Reshaping a nanobody against an antibiotic biosynthesis monooxygenase

The surface this nanobody covers is built around a helix, with a loop and a short strand following it and another helix and loop close by. It offers hydrophobic side chains, charged groups and exposed backbone, and belongs to an antibiotic biosynthesis monooxygenase from Rhodobacterales.

Target sequence: MIVRIWQGWTTHENADAYEHLLTTKIIPAILAKEIPGLLDVEVFRRETEDETEFMTKYSFDKMDSVKLMAGGDPEKSFVPEEAQRVLKRFETFARHFEKKY

Starting nanobody: QVQLVESGGGLVQPGGSLRLSCAASGSDSKLNLMGWYRQAPGKQRELVAHISYRGRKFYADSVKGRFTISRDNAKNTVYLQMNSLKPEDTAVYYCNEYVVDGSDLSLGDGDLEVSWGQGTQVTVSS

Here is the predicted structure of the unmutated complex.
């Protein structure tokens, strides 16, 4: 099992707007595609002193399945224009890990 | 074009059950995600459950083990069985449908159509 991890940060003021965008538009669009080998999608949120941090975790059966979603360079992140309007900063790459335990 | 009609909301005591239904008309897509969101006063609309056309189910952690989503593709209808209801489940429940272009599986911008119902009130109170 492969997990794909990506992180982004908002101001505290934009955090609810970004979470709403993720949960009502971005992630549902991905789930509706029924990508073969995509096993789960999870979103995590925590507050830090000046920022709200978000982490997305996509679970895949194997790396070939990641390529179906991510396209040509699977390590590049895709951040929609609408998301960029509410994010303060974000990772330009996603990291892939093999689940060991 | 797509109309979503919810039913089954109401007033129920804690520990009770309700079954929500949502019929979609004007949609013929086989690449859709149907589901339920809820909104309590003063809060943002939050996910309750999704179900894909092929029957893959997704639940919010707060409802796992208590709620069950199902669908009947012949009727284009989604159902939410809500058991062991708590006062915290009190909200307006909105049915929705996401329809995507199935020719491109990548993350790029595809055509996304989102439709929402008008909502049905669920009140859990002693």
């Amino acid at each position: 099992m492969i997990v794909r991890i990506w992180q982004g940060w908002t101001t505290h003021e934009n955090a609810d707007a970004y979470e709403h965008l993720l949960t009502t538009k971005i992630i549902p669009a991905i789930l509706a595609k029924e990508i073969p080998g995509l096993l789960d999608v999870e979103v995590f949120r925590r507050e830090t002193e000046d920022e709200t941090e978000f982490m997305t975790k996509y679970s895949f059966d194997k790396m070939d399945s990641v390529k179906l979603m991510a396209g040509g360079d699977p390590e590049k992140s895709f951040v929609p224009e609408e998301a960029q309007r509410v994010l303060k900063r974000f990772e330009t790459f996603a990291r892939h890990f093999e689940k060991k335990y | 074009q797509v109309q979503l009609v919810e039913s089954g909301g109401g007033l129920v005591q804690p520990g009770g059950s309700l079954r929500l239904s949502c019929a979609a008309s004007g949609s013929d897509s086989k690449l859709n995600l149907m589901g339920w969101y809820r909104q309590a006063p003063g809060k943002q609309r939050e996910l309750v459950a999704h179900i894909s056309y092929r029957g893959r189910k997704f639940y919010a952690d707060s409802v796992k083990g208590r709620f069950t989503i199902s669908r009947d593709n012949a009727k284009n209808t989604v159902y939410l069985q809500m058991n062991s209801l708590k006062p915290e489940d009190t909200a307006v429940y909105y049915c929705n449908e996401y329809v995507v272009d199935g020719s491109d599986l990548s993350l790029g911008d595809g055509d996304l159509e989102v439709s929402w119902g008008q909502g049905t009130q669920v009140t859990v109170s002693s």

All structures here are computed, and every shift in binding is a prediction, not a measurement. Numbering runs sequentially along each chain, not by an antibody scheme. Each step changes nanobody residues in the reference, the best design so far.

1. Q: What does Ser52→Thr + Gly108→Gln do? Ser52, in CDR2, hydrogen-bonds to target Glu34 and rests against it, while Gly108, in CDR3, grazes target Lys33 and Phe78. A: Predicted affinity increases, and this becomes the reference. Threonine keeps a hydroxyl and the same Glu34 contacts, and Gln108 only brushes Phe78. Binder Asp109 ends up near the like-charged target Glu81, so the contacts do not explain the gain.

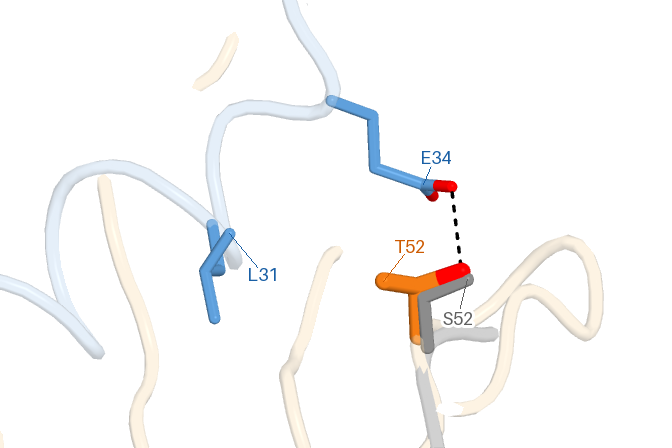
Ser52→Thr beside target Leu31 and Glu34, with the old side chain gray, the new one orange and target residues blue. In every panel, a dashed line is a polar contact in that particular model; the text counts only contacts that most of the models share.

2. Q: How does Thr52→Asn + Leu105→Gln fare? Thr52 bonds to target Glu34, and Leu105 lightly touches the target around Ile35, Pro36 and Leu68. A: It is far inferior by the score, and the complex cannot be modelled reliably. An amide may suit that hydrophobic patch poorly, or asparagine may be a poor substitute for threonine.

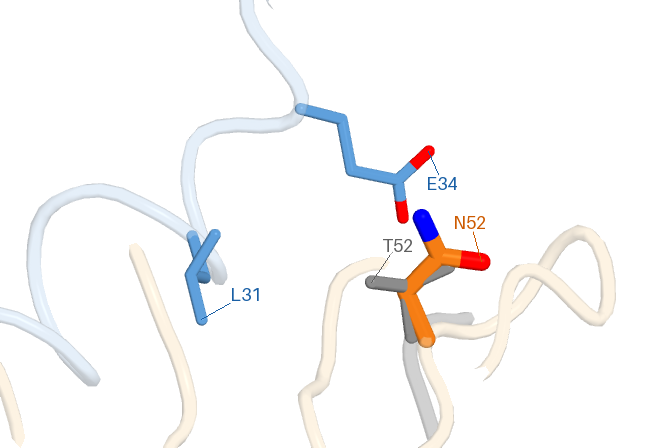
Thr52→Asn with target Leu31 and Glu34.

3. Q: What about Leu31→Arg + Asn32→Lys in CDR1? Binder Leu31 lies against target Lys33, and Asn32 has no lasting contact. A: The modelled interaction gets stronger, and both changes are kept. Arg31 finds no steady partner, but Lys32 meets target Ala32. In CDR3, Asp101's backbone bonds to target Lys33 and Leu105 settles against Lys33 and Leu68, although Leu107 leaves target Met69. The benefit may be partly indirect.

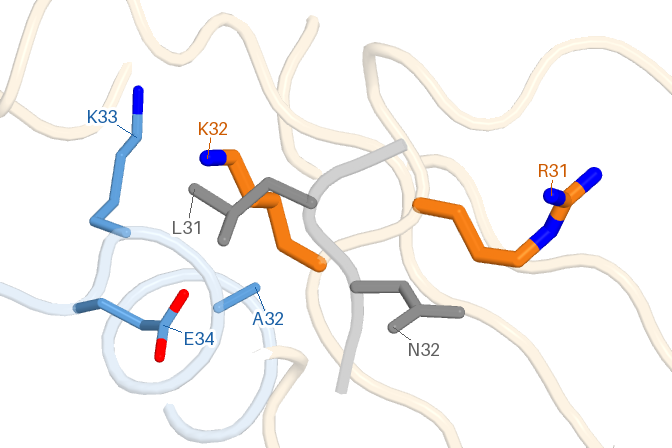
Leu31→Arg + Asn32→Lys near target Ala32, Lys33 and Glu34.

4. Q: What follows from Leu33→Val + Tyr98→Gln? Binder Leu33 covers target Pro28, Leu31 and Ala32. Tyr98 lies on target Thr24 and Pro28 and hydrogen-bonds to the Thr24 backbone. A: Predicted affinity decreases sharply. Val33 keeps the same neighbors, but Gln98 only skims the helix and loses the bond. Smaller side chains probably cover this helix less fully.

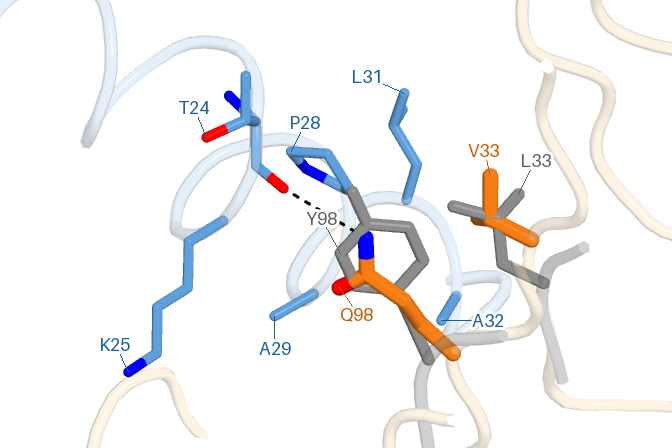
Leu33→Val + Tyr98→Gln along the target helix from Thr24 to Ala32.

5. Q: And Tyr98→Gln + Leu107→Ile? Tyr98 rests on target Thr24 and Pro28, and Leu107 on target Ile30 and Phe78. A: The pair is expected to reduce affinity greatly, and no dependable binding arrangement emerges. Gln98 is shared with step 4, which casts suspicion on losing the ring without clearing Ile107.

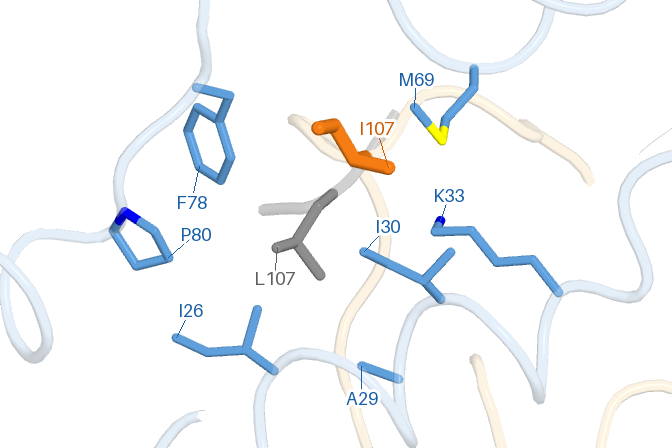
Leu107→Ile among target Ile30, Met69 and Phe78.

6. Q: What happens with Leu33→Val + Leu107→Ile? These leucines touch the target's Pro28, Leu31 and Ala32, and its Ile30 and Phe78, respectively. A: The design is far inferior by the score, and its placement is uncertain. Valine's shorter reach may matter, but steps 4 to 6 only test their changes in pairs, so none can be blamed alone.

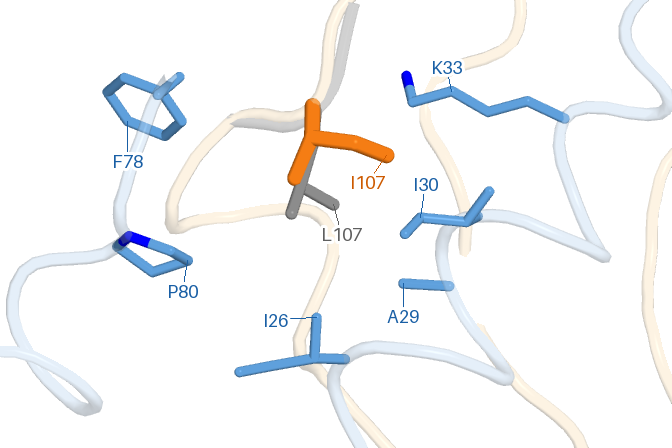
Leu107→Ile near target Ile26, Ile30 and Phe78.

7. Q: How does CDR3 respond to Ser106→Gly + Gly110→Leu? Ser106 bonds to target Lys33 through its backbone and to the Met69 backbone through its side chain. Gly110 has no regular partner. A: The modelled interaction gets weaker. Leu110 reaches target Ala29 and Ile30, but the serine's side-chain bond goes, as does binder Asp101's bond to Lys33. Moving a glycine probably alters the loop's preferred shape, outweighing the added packing.

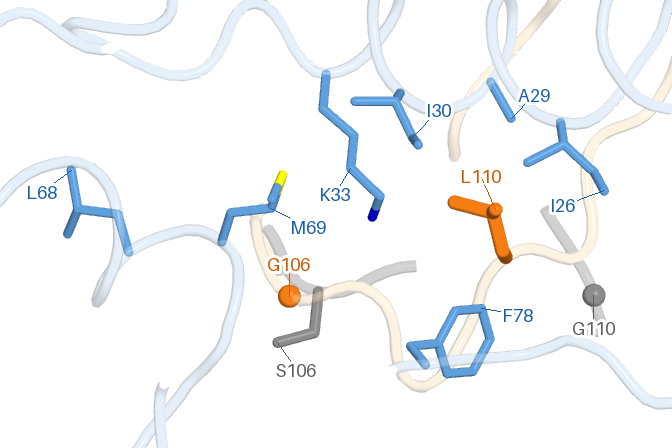
Ser106→Gly + Gly110→Leu with target Ala29, Ile30, Lys33 and Met69.

8. Q: What comes of Val100→Ile + Asp111→Asn? Val100 sits on target Ala29, Ala32 and Lys33, and Asp111 forms a salt bridge with that lysine. A: Predicted affinity decreases. Ile100 gains no new neighbors, neutral Asn111 lets go, and the backbones of binder Asp101 and Asp104 lose their bonds to Lys33. A looser hold on the lysine is the likely cost.

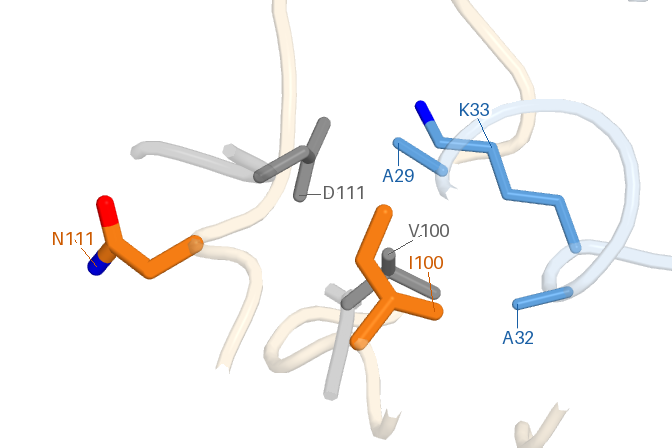
Val100→Ile + Asp111→Asn beside target Ala29, Ala32 and Lys33.

9. Q: Where does Arg56→Leu + Leu107→Ile lead? Arg56 bonds to the backbone of target Leu38 and Leu39 and leans on Leu39, while Leu107 contacts target Ile30 and Phe78. A: Predicted affinity increases greatly, giving a new reference. Leu56 keeps the Leu39 contact without the bonds, and Ile107 adds packing and a backbone-to-backbone bond with target Met69. Binder Arg31 now bonds to the target Lys33 backbone, though Thr52 loses its bond to Glu34. Better hydrophobic fit plausibly helps, with the credit shared. In hindsight, Ile107's partners look the likelier problem in steps 5 and 6.

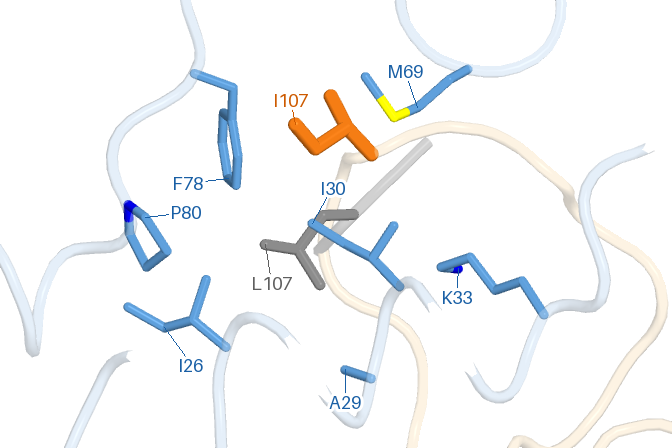
Leu107→Ile with target Ile30, Met69 and Phe78.

10. Q: What is the effect of Thr52→Ser + Phe58→Leu? Both residues now touch target Leu31, and Phe58 also reaches target Val41. A: The modelled interaction gets much weaker. Ser52 hardly meets the target, and Leu58 keeps Leu31 but falls short of Val41. Trimming both side chains probably leaves this hydrophobic patch underfilled.

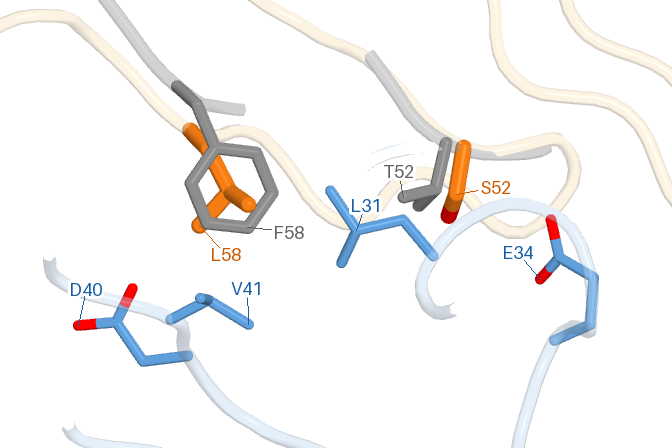
Thr52→Ser + Phe58→Leu near target Leu31, Glu34 and Val41.

11. Q: How about Leu56→Ile + Leu105→Thr? Leu56 rests on target Leu39, and Leu105 nestles among target Lys33, Ile35, Pro36 and Leu68. A: These changes are expected to reduce affinity sharply. Ile56, branched nearer its backbone, only grazes the strand. Thr105 bonds to the Leu68 backbone but loses the other neighbors. Leucine's shape and reach seem worth more than the new bond.

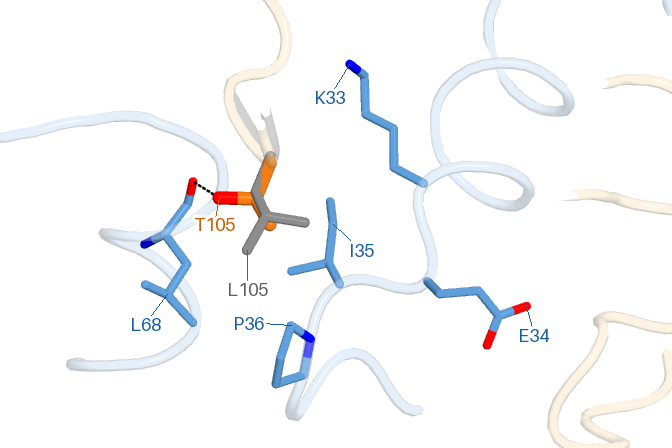
Leu105→Thr among target Lys33, Ile35, Pro36 and Leu68.

12. Q: What does Tyr53→Asn + Phe58→Asn bring? Tyr53 lies against target Glu34 and bonds to it through its backbone, while Phe58 covers target Leu31 and Val41. A: Predicted affinity decreases steeply. Asn53 keeps only the backbone bond, and Asn58 trades its packing for bonds to target Asp40 and the Val41 backbone. Such bonds compete with water and probably cannot repay the lost aromatic surface.

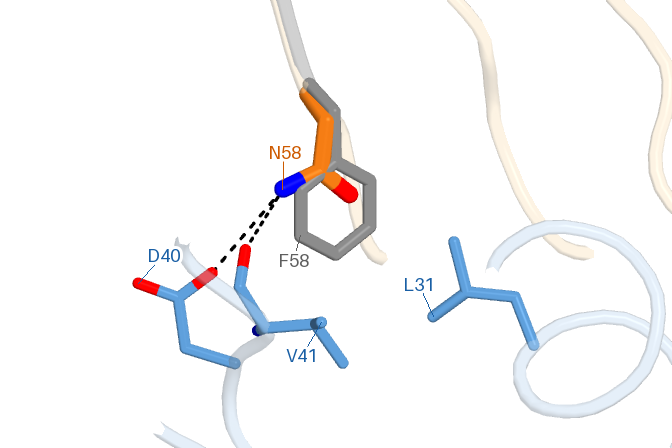
Phe58→Asn beside target Leu31, Asp40 and Val41.

13. Q: How does Tyr53→His + Tyr98→Gly compare? Tyr53 contacts target Glu34, and Tyr98 target Thr24 and Pro28. A: It is inferior by the score. His53 preserves the Glu34 contacts, whereas Gly98 gives up the tyrosine's packing and bond, a likely cost. Binder Leu112 moves onto Pro28, perhaps softening the loss.

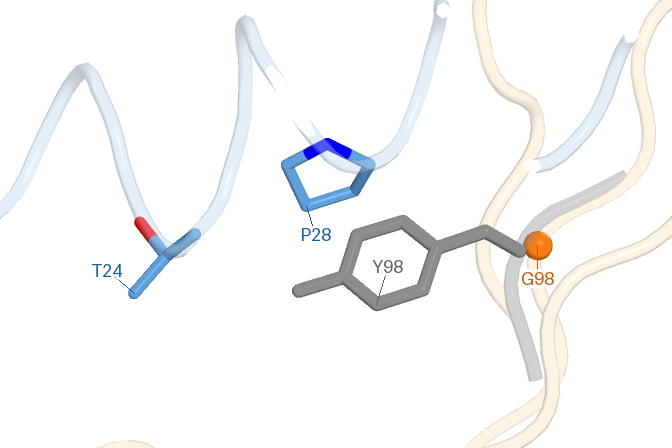
Tyr98→Gly with target Thr24 and Pro28.

14. Q: What results from Phe58→Ile + Leu112→Tyr? Phe58 spans target Leu31 and Val41, and Leu112 touches target Ala29. A: The modelled interaction gets weaker. Tyr112 adds contact with target Lys25, while Ile58 keeps Leu31 but meets Asp40 instead of Val41. As in steps 10 and 12, the replacement does not pack against Val41, suggesting that the ring's reach matters.

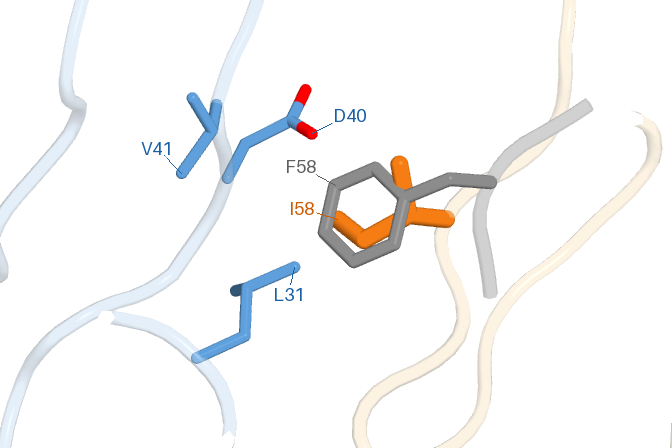
Phe58→Ile near target Leu31, Asp40 and Val41.

15. Q: And Tyr53→Ser + Val100→Ala? Tyr53 leans on target Glu34, and Val100 on target Ala32 and Lys33. A: A large reduction in affinity is expected. Ser53 adds a bond to Glu34 but no longer packs there, and Ala100 meets the same residues with less bulk. Binder Arg31 and Arg54 also lose contacts nearby, so thinner coverage of the helix end may be responsible.

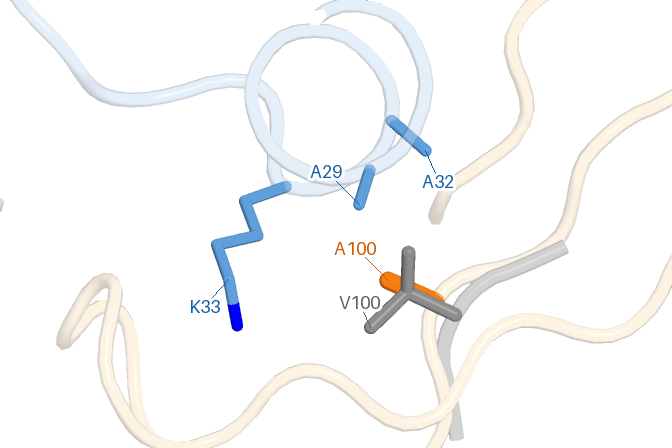
Val100→Ala beside target Ala29, Ala32 and Lys33.

16. Q: What does Lys30→Ile + Tyr53→Lys do? Binder Lys30 brushes target Glu34, which Tyr53 contacts more fully. A: Predicted affinity decreases. Both new residues repeat the old contacts, and Lys53 forms no salt bridge with the glutamate. Binder Ile107 slips off target Met69, but the local contacts offer no clear explanation.

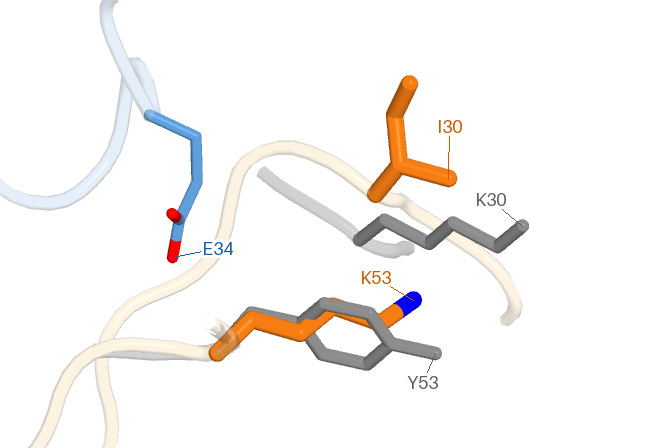
Lys30→Ile + Tyr53→Lys around target Glu34.

17. Q: How does His50→Met + Tyr98→Leu turn out? His50 skims target Thr23 and Pro28, while Tyr98 holds target Thr24 and Pro28. A: The modelled interaction gets far weaker. Met50 packs against target Pro28 and Leu31, but Leu98 retains only Pro28, and binder Leu56 leaves target Leu39. Like glutamine and glycine, leucine misses the Thr24 bond, so hydrophobicity alone seems insufficient at 98.

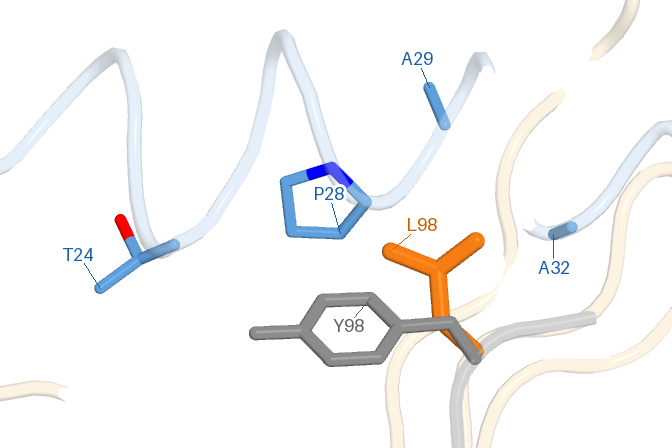
Tyr98→Leu with target Thr24, Pro28 and Ala32.

18. Q: What happens with Ser106→Trp + Leu112→Tyr? Ser106's backbone bonds to target Lys33, and Leu112 rests on target Ala29. A: The pair is far inferior by the score. Trp106 keeps the bond and reaches target Ala70, and Tyr112 reaches Lys25. However, binder Phe58 loses target Val41 and Leu105 loses Lys33, so the bulkier loop may disturb how the nanobody sits.

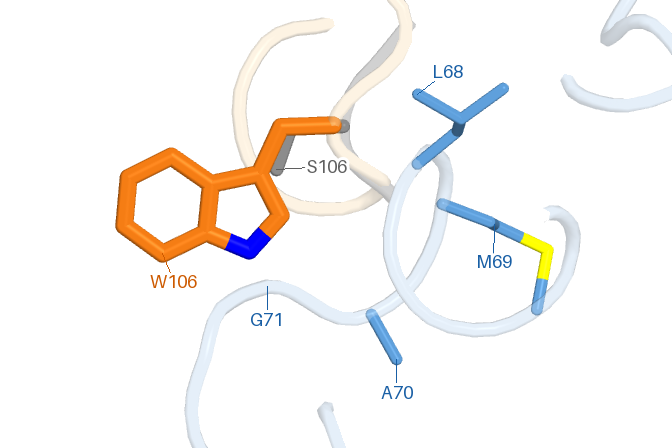
Ser106→Trp near target Leu68, Met69 and Ala70.

The best design overall comes from step 9. It carries Leu31→Arg + Asn32→Lys + Ser52→Thr + Arg56→Leu + Leu107→Ile + Gly108→Gln, has a confidently modelled interface, and is far superior to the start by the score.

Final nanobody: QVQLVESGGGLVQPGGSLRLSCAASGSDSKRKLMGWYRQAPGKQRELVAHITYRGLKFYADSVKGRFTISRDNAKNTVYLQMNSLKPEDTAVYYCNEYVVDGSDLSIQDGDLEVSWGQGTQVTVSS

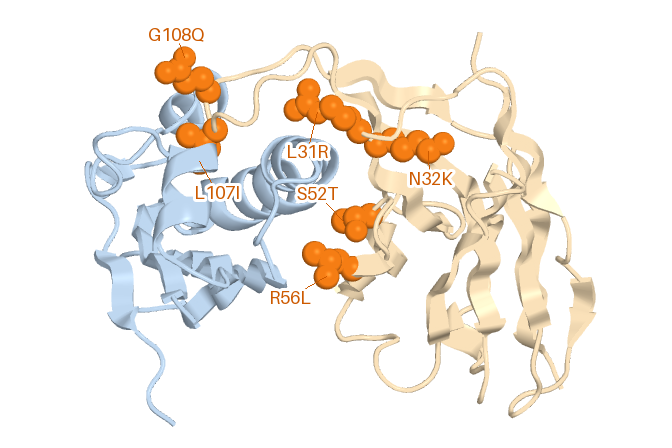
The whole final complex, with the target pale blue, the binder pale orange and side chains that differ from the start as orange spheres.

What does this target want from a binder? Changes came in pairs, so single-position preferences are inferences. Along the target helix, the predictions favor Tyr98, whose ring covers Thr24 and Pro28 while its hydroxyl reaches the backbone, supported by binder Leu33 and Val100. Over target Leu31, Leu39 and Val41, they favor Thr52, Leu56 and the long aromatic reach of Phe58. In CDR3, they favor hydrophobic Leu105 against target Ile35, Pro36 and Leu68, and Ile107 against Ile30, Met69 and Phe78, with a small serine between them. Target Lys33 and Glu34 are held by packing and backbone-mediated bonds from binder Arg31, Tyr53, Arg54 and Ser106.

The predictions argue against shrinking these side chains, trading their packing for new hydrogen bonds, neutralizing binder Asp111, or adding bulk to CDR3 simply to touch more of the target.